Nanobody variants against Pseudomonas general secretion pathway protein A

Target sequence, which may cover just one domain of the protein: MAAAAKPAAGSNWYSSQAPGHYVVQILGTSSEATAQAYIAEQGGEYRYFKKTLQGKPLYVITYGNFPDRAAALAAIKVLPAKVQAGKPWPRTVASVQQELGASR

Starting nanobody (VHH) sequence: QVQLQESGGGLVQPGGSLRLSCAASGFTFSDYSMSWVRQAPGEGREWVSRISSSGGKTYYADSVKGRFTIARDNVKNTLYLLMDSLKSDDTAVYYCARDEYDPETQTLDAYWGQGTQVTVSS

Computed backbone of the complex, before any changes:
Amino acid sequence: MAAAAKPAAGSNWYSSQAPGHYVVQILGTSSEATAQAYIAEQGGEYRYFKKTLQGKPLYVITYGNFPDRAAALAAIKVLPAKVQAGKPWPRTVASVQQELGASR
Amino acid sequence: QVQLQESGGGLVQPGGSLRLSCAASGFTFSDYSMSWVRQAPGEGREWVSRISSSGGKTYYADSVKGRFTIARDNVKNTLYLLMDSLKSDDTAVYYCARDEYDPETQTLDAYWGQGTQVTVSS
Repeated sequence: MAAAAKPAAGSNWYSSQAPGHYVVQILGTSSEATAQAYIAEQGGEYRYFKKTLQGKPLYVITYGNFPDRAAALAAIKVLPAKVQAGKPWPRTVASVQQELGASR
Repeated sequence: QVQLQESGGGLVQPGGSLRLSCAASGFTFSDYSMSWVRQAPGEGREWVSRISSSGGKTYYADSVKGRFTIARDNVKNTLYLLMDSLKSDDTAVYYCARDEYDPETQTLDAYWGQGTQVTVSS
């Protein structure tokens, strides 16, 4: 049930979240297949969105949805050590929404 | 130098089976999760399957679940894709892939082989 077959790019999901909430940014990749493989292995609340950077696609992987920055920071501490080594960082949902709007 | 060499592709009838192999060298194979990805003519690359470094966990795209099996042999440094019940939609070049994370840019890239062609036609 939790692994409902969500489409690869989740722009609708991010657009429907409260802009003052936070997600944890995990990593980026130029390959959608790489993002899909990563999310399949991690499972859970991992999602990605597509943005355009200098005319090229970039797929950004995020984790979760948190009501404030402190909750997002606490969530980082319980991520797998391999994920924490990539130095994930909290960002507002609003900032993701702005990037999705700018890529139009 | 990371090197990945796919083999085992060919022409097969619908309903048939193939086993693909990927020989890996230039890195400690048993330390990495590995993936199969495919590219049909005129399309982007599509993720197919992934296996954890130990081989203990496997993951499949919905389009191949129940028909394809990913496996690895960490002694022979070889990744496999066992394909059963092949359909014309499976026609593609198949690549094995190893991810590489760059902490400076916080990006995940992939090393790819040259691919092996699978053609499913009657």

The site on general secretion pathway protein A includes a strand from Ile26 to Thr29, a helix face from Ala33 to Glu41, and a patch from Lys82 to Lys87. In the starting nanobody, CDR3 lies along the strand, while framework, CDR1 and CDR2 residues meet the helix. Numbering runs sequentially along each chain and follows no antibody scheme.

All structures and outcomes here are computed predictions, and real binding may differ. Each trial makes one or more swaps in the parent, meaning the best nanobody so far.

Trial 1 combines Y59H in CDR2 with L108Y in CDR3. Tyr59 rests on target Ala40 and Glu41. Leu108 sits among target Leu27, Thr34 and Tyr38, and its backbone hydrogen-bonds to Gly28 and Thr29. Built into the parent, the swaps are predicted to loosen binding greatly, and both are dropped. No reliable pose emerges. Tyrosine may be too bulky for the leucine's niche, but either swap could be responsible.

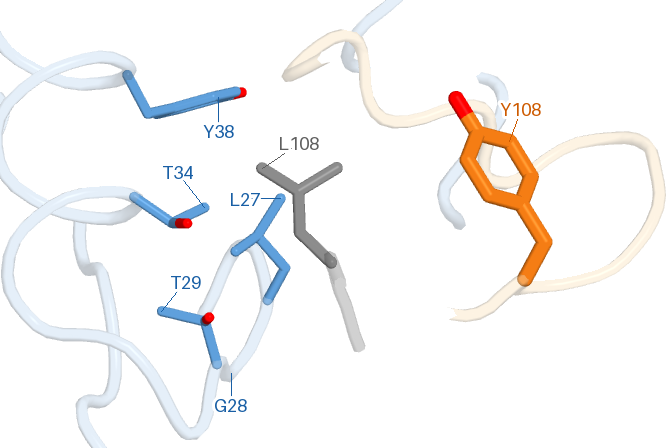
L108Y is laid onto the parent's pose, with the old side chain gray, the new one orange, and target Leu27, Gly28, Thr29, Thr34 and Tyr38 blue. These views use one predicted model apiece and draw its polar contacts as dashes; the text follows the consensus of the predictions, so the two can differ.

Trial 2 pairs Y101M with L108F in CDR3. Tyr101 touches target Leu27 and Gly86 and hydrogen-bonds to the Gly86 backbone, while Leu108 lies between the target's strand and helix. Predicted affinity falls far below the parent's, so the parent stays. The variant cannot be placed with confidence. Losing one aromatic ring and crowding in another are both plausible causes.

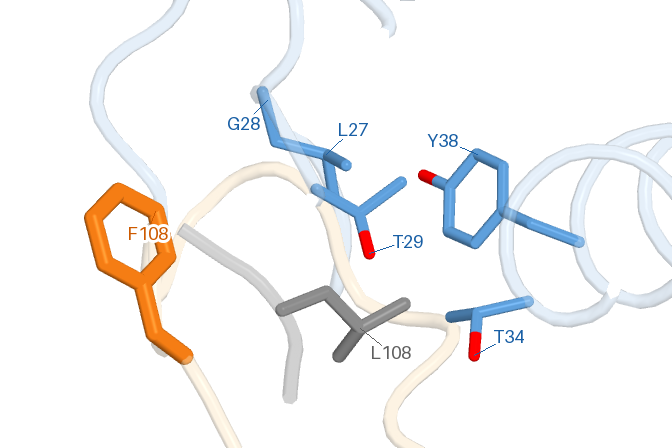
L108F is overlaid on the parent's pose beside target Leu27, Gly28, Thr29, Thr34 and Tyr38.

Trial 3 makes R50K in CDR2 and D109E in CDR3. Arg50 lies against target Ala37 and Glu41 and forms a salt bridge with the latter, while Asp109 only grazes target Ser30. Against the parent, the pair likely wins on modelled binding, and this variant becomes the parent.

Glu109 now rests on target Ser30 and hydrogen-bonds to its side chain and backbone. Lys50 keeps the salt bridge without the packing. The binder's Trp47 gains a backbone hydrogen bond to target Gln36, but Ser33 loses its bond to target Glu41 and Leu108 loses contact with target Tyr38. Glutamate's extra reach may outweigh these losses, though this trial does not separate the swaps.

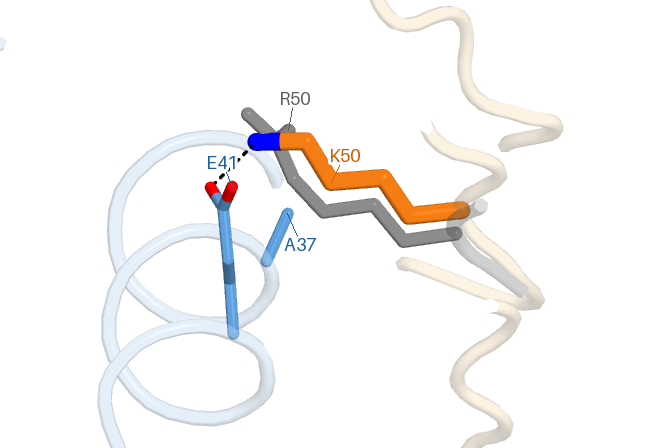
R50K is shown with target Ala37 and Glu41.

Trial 4 introduces Y59F and E109L. Tyr59 contacts target Ala40 and Glu41, and Glu109 bonds to target Ser30. In the parent, these swaps are expected to weaken binding sharply, and neither is kept. The pose is uncertain. Leucine's side chain cannot hydrogen-bond to the serine, which may matter, as may the loss of the tyrosine hydroxyl.

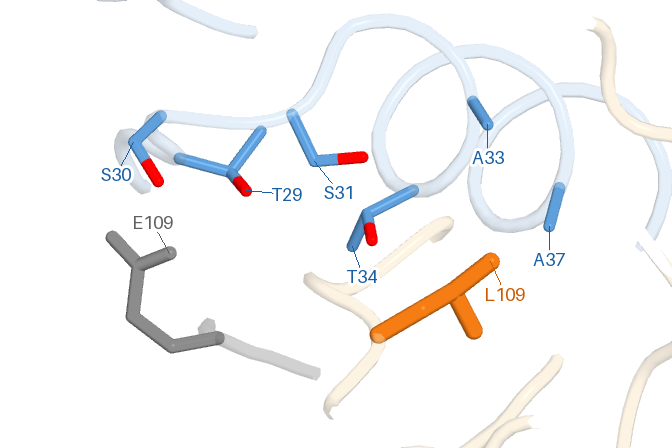
E109L is laid onto the parent's pose near target Thr29, Ser30, Ser31, Ala33, Thr34 and Ala37.

Trial 5 combines Q106M with E109D. Gln106, in CDR3, pairs backbone to backbone with target Gly28 and hydrogen-bonds to the main chain of Gly86 and Lys87. Glu109 holds target Ser30. Computed affinity is greatly diminished, and the parent stands. There is no dependable pose to inspect, but removing the amide and shortening the acid could weaken the loop's hold at both places.

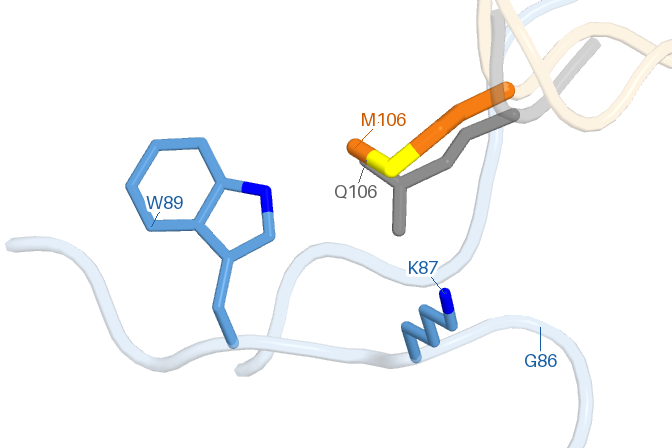
Q106M is shown with target Gly86, Lys87 and Trp89.

Trial 6 makes L108Q alone. In this parent, Leu108 touches target Leu27 and Thr34, with backbone bonds to Gly28 and Thr29. Against the parent, the swap is predicted to lose heavily on binding and is dropped. Gln108 keeps the same contacts, so they do not explain the result. One likely cost is burying a polar amide on a surface that suits a hydrocarbon.

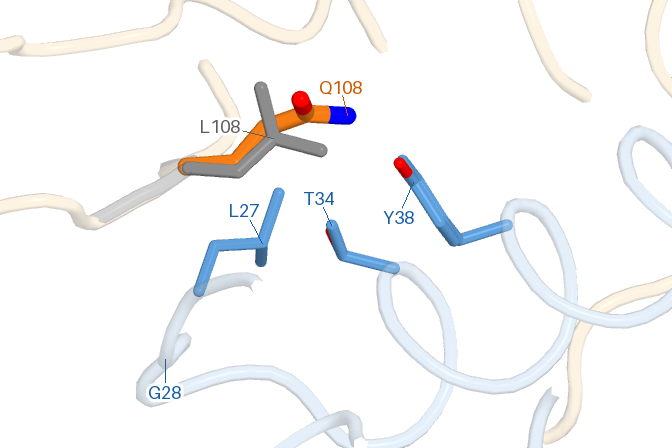
L108Q appears among target Leu27, Gly28, Thr34 and Tyr38.

Trial 7 makes S54D in CDR2, where Ser54 has no consistent contact with the target. Added to the parent, the swap roughly preserves predicted binding, and the parent is unchanged. Asp54 finds no steady partner either, which probably explains why the added charge matters so little.

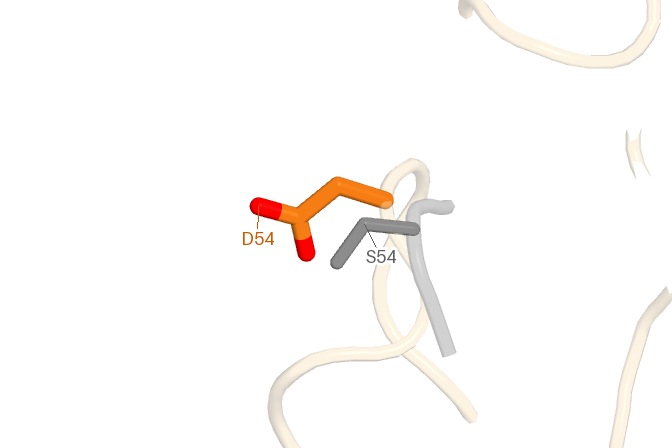
S54D is shown with no target residue near enough to draw.

Trial 8 combines K50R with S54D. Lys50 forms a salt bridge with target Glu41, and Ser54 sits clear of the interface. Predicted affinity improves over the parent's, and both swaps carry forward.

Arg50 keeps the salt bridge and again lies against target Ala37 and Glu41, and the binder's Ser33 recovers its hydrogen bond to that glutamate. Asp54 still has no steady contact and is neutral alone, so the gain probably comes from arginine, whose broad guanidinium group offers more surface than lysine's amine. By inference, Glu109 is the helpful swap in trial 3.

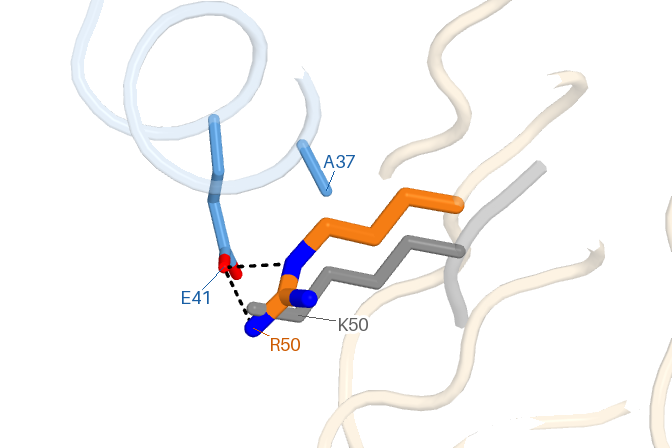
K50R is shown beside target Ala37 and Glu41.

Trial 9 makes Q106G and E109D. Gln106 links target Gly28 with Gly86 and Lys87, and Glu109 bonds to target Ser30. Against the parent, the pair likely loses by a wide margin on modelled binding and is discarded. No trustworthy pose results. Glycine removes the bridging side chain and may make CDR3 more flexible, while aspartate may fall short of the serine.

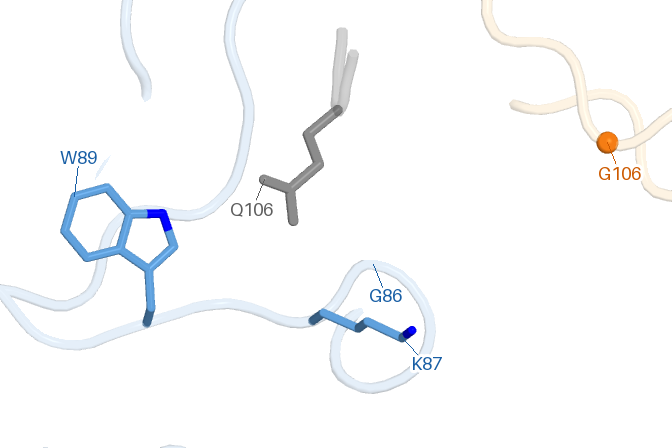
Q106G is overlaid on the parent's pose with target Gly86, Lys87 and Trp89.

Trial 10 makes Q106F and E109D, again replacing the side chains that reach the target's Gly86 and Lys87 backbone and its Ser30. Introduced into the parent, they are predicted to loosen binding severely and are not kept. The binder's placement is unresolved. A phenyl ring cannot supply an amide's hydrogen bonds, though the shorter acid may share the blame.

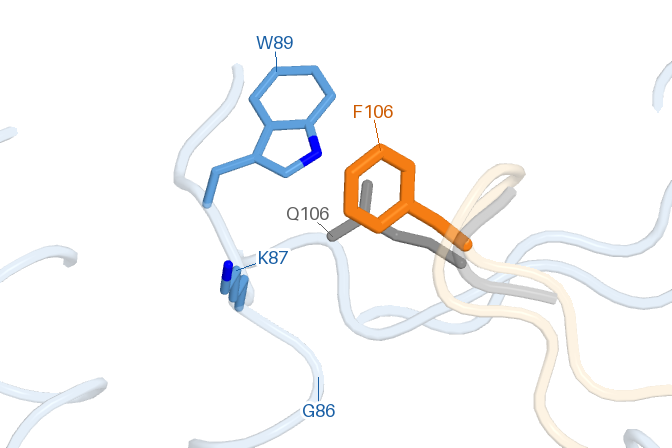
Q106F appears with target Gly86, Lys87 and Trp89.

Trial 11 makes T107N in CDR3, where Thr107 lies against target Gly28. Expected affinity drops far below the parent's, and threonine stays. The new contacts cannot be read reliably. Beta-branched threonine favors an extended backbone, so it may hold its neighbors in line with the target strand better than asparagine does.

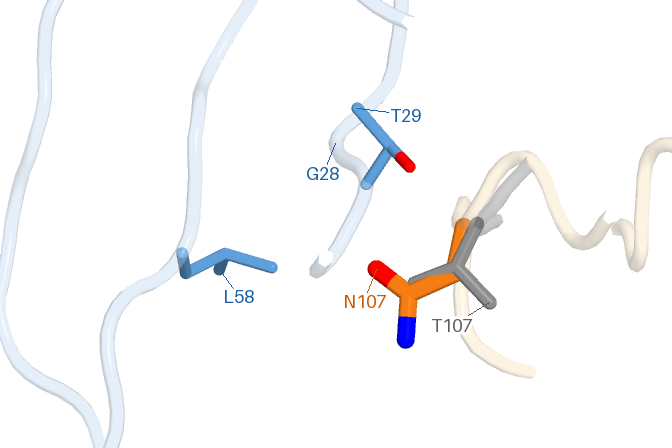
T107N is shown with target Gly28, Thr29 and Leu58.

Trial 12 makes R50M. Arg50 covers target Ala37 and pairs its charge with Glu41. Against the parent, the swap is predicted to lose badly on binding and is dropped. No convincing pose is found. Both arginine and lysine form the salt bridge and neutral methionine cannot, which suggests that positive charge matters here.

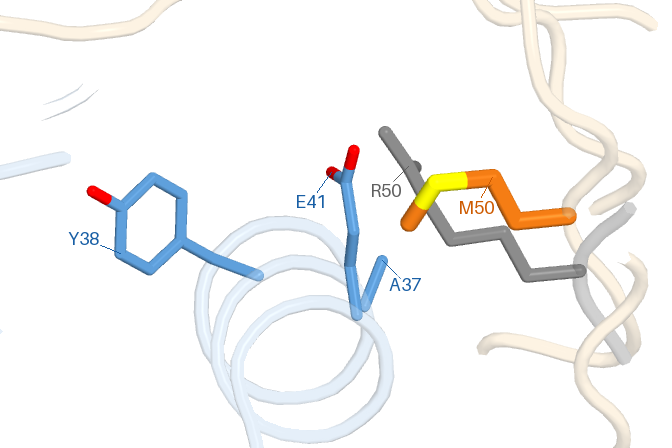
R50M is shown with target Ala37, Tyr38 and Glu41.

Trial 13 pairs S33N in CDR1 with S52N in CDR2. Ser33 hydrogen-bonds to target Glu41, which Ser52 only brushes. Placed in the parent, the swaps greatly weaken computed binding, and both serines stay. The pose is unreliable. Larger side chains may crowd the glutamate and its salt bridge, but neither swap is tested alone.

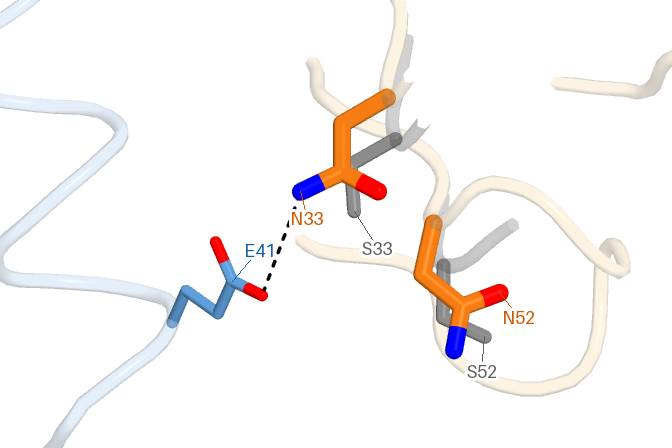
S33N and S52N are shown with target Glu41.

Trial 14 makes Q106M by itself. Gln106 bonds to the backbone of target Gly28, Gly86 and Lys87. Predicted affinity is much lower than the parent's, and the swap is dropped. Met106 retains the backbone pairing with Gly28 but loses the bonds to Gly86 and Lys87. With Glu109 still present, this points to the glutamine amide as important in itself.

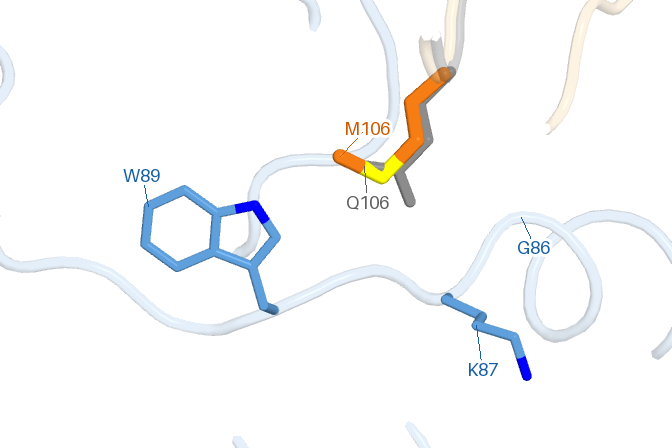
Q106M is drawn beside target Gly86, Lys87 and Trp89.

Trial 15 combines Q106T and T107Y. Both original residues meet target Gly28, and Gln106 also reaches Gly86 and Lys87. Against the parent, the pair is expected to lose heavily on binding, so the parent remains. No clear pose emerges. Threonine is probably too short to replace glutamine, and tyrosine may fit poorly beside the strand.

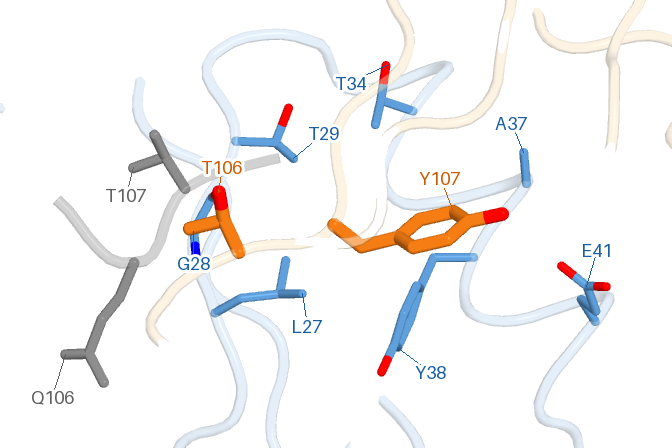
Q106T and T107Y are laid onto the parent's pose with target Leu27, Gly28, Thr29, Thr34, Ala37, Tyr38 and Glu41.

Trial 16 makes D99I in CDR3, where Asp99 has only glancing contact with target Thr34. Engineered into the parent, the swap is predicted to tighten binding, and it carries forward.

Ile99 settles against target Thr34 and the pose shifts. The binder's Tyr101 leaves target Gly86, gaining contact with Tyr38 and a backbone hydrogen bond to Lys82. Arg50 gains a hydrogen bond to the backbone of target Ala37 and keeps its salt bridge to Glu41, though it no longer packs against that residue. Isoleucine probably suits the threonine's methyl group and avoids partly burying a charge, and the rearrangement may also contribute.

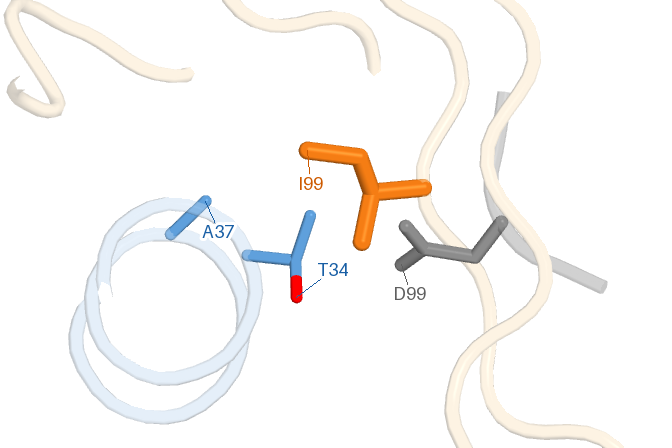
D99I is shown with target Thr34 and Ala37.

Trial 17 makes S35N in CDR1 and Y101M in CDR3. Ser35 skims target Ala37. Tyr101 nestles against target Leu27, Tyr38, Lys82 and Val83, with a backbone bond to Lys82. Modelled affinity is diminished versus the parent, and neither swap is kept.

Asn35 still only skims target Ala37. Met101 stops packing against target Lys82 but keeps the other contacts, and Arg50 regains its packing against target Glu41. Methionine may fill the space less fully than a ring, although a cost from Asn35 cannot be excluded.

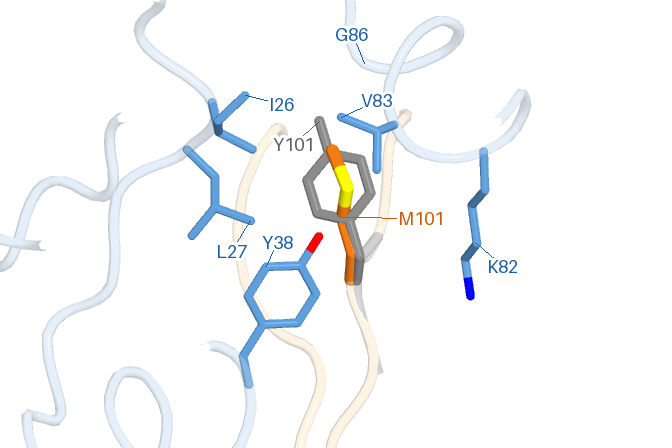
Y101M appears among target Ile26, Leu27, Tyr38, Lys82, Val83 and Gly86.

The best design overall comes from trial 16. It differs from the start by S54D, D99I and D109E, has a confidently modelled interface, and is predicted to bind far better.

Its sequence is: QVQLQESGGGLVQPGGSLRLSCAASGFTFSDYSMSWVRQAPGEGREWVSRISSDGGKTYYADSVKGRFTIARDNVKNTLYLLMDSLKSDDTAVYYCARIEYDPETQTLEAYWGQGTQVTVSS

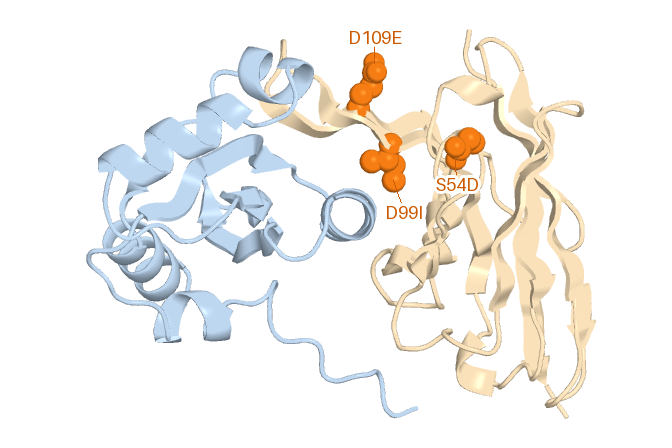
The whole complex shows the target in pale blue and the binder in pale orange, with side chains that differ from the start as orange spheres.

The predictions favor a binder whose CDR3 follows the target strand and reaches the surfaces around it. Binder position 106 prefers glutamine, pairing its backbone with target Gly28 while its amide reaches Gly86. Position 107 prefers compact threonine, and 108 prefers leucine against target Leu27, Thr29, Thr34 and Tyr38. A branched hydrophobic residue at 99 suits target Thr34. Tyrosine at 101 and glutamate at 109 also appear favored, though both are judged from paired swaps, and the Glu109 bonds to target Ser30 are not among the best design's steady contacts.

Along the helix, the predictions favor arginine at binder position 50 opposite target Glu41, supported by a small hydrogen-bonding Ser33 and by Tyr59. Framework residues Val37, Trp47 and Trp112 cover more of that helix, and Pro103 meets target Lys82 and Ala85, but alternatives to these are untested. Binder position 54 accepts serine or aspartate. The changes to avoid, as modelled, are removing the charge at 50 or the amide at 106, placing asparagine at 107 or glutamine at 108, and probably adding an aromatic ring at 108 or extra bulk around target Glu41.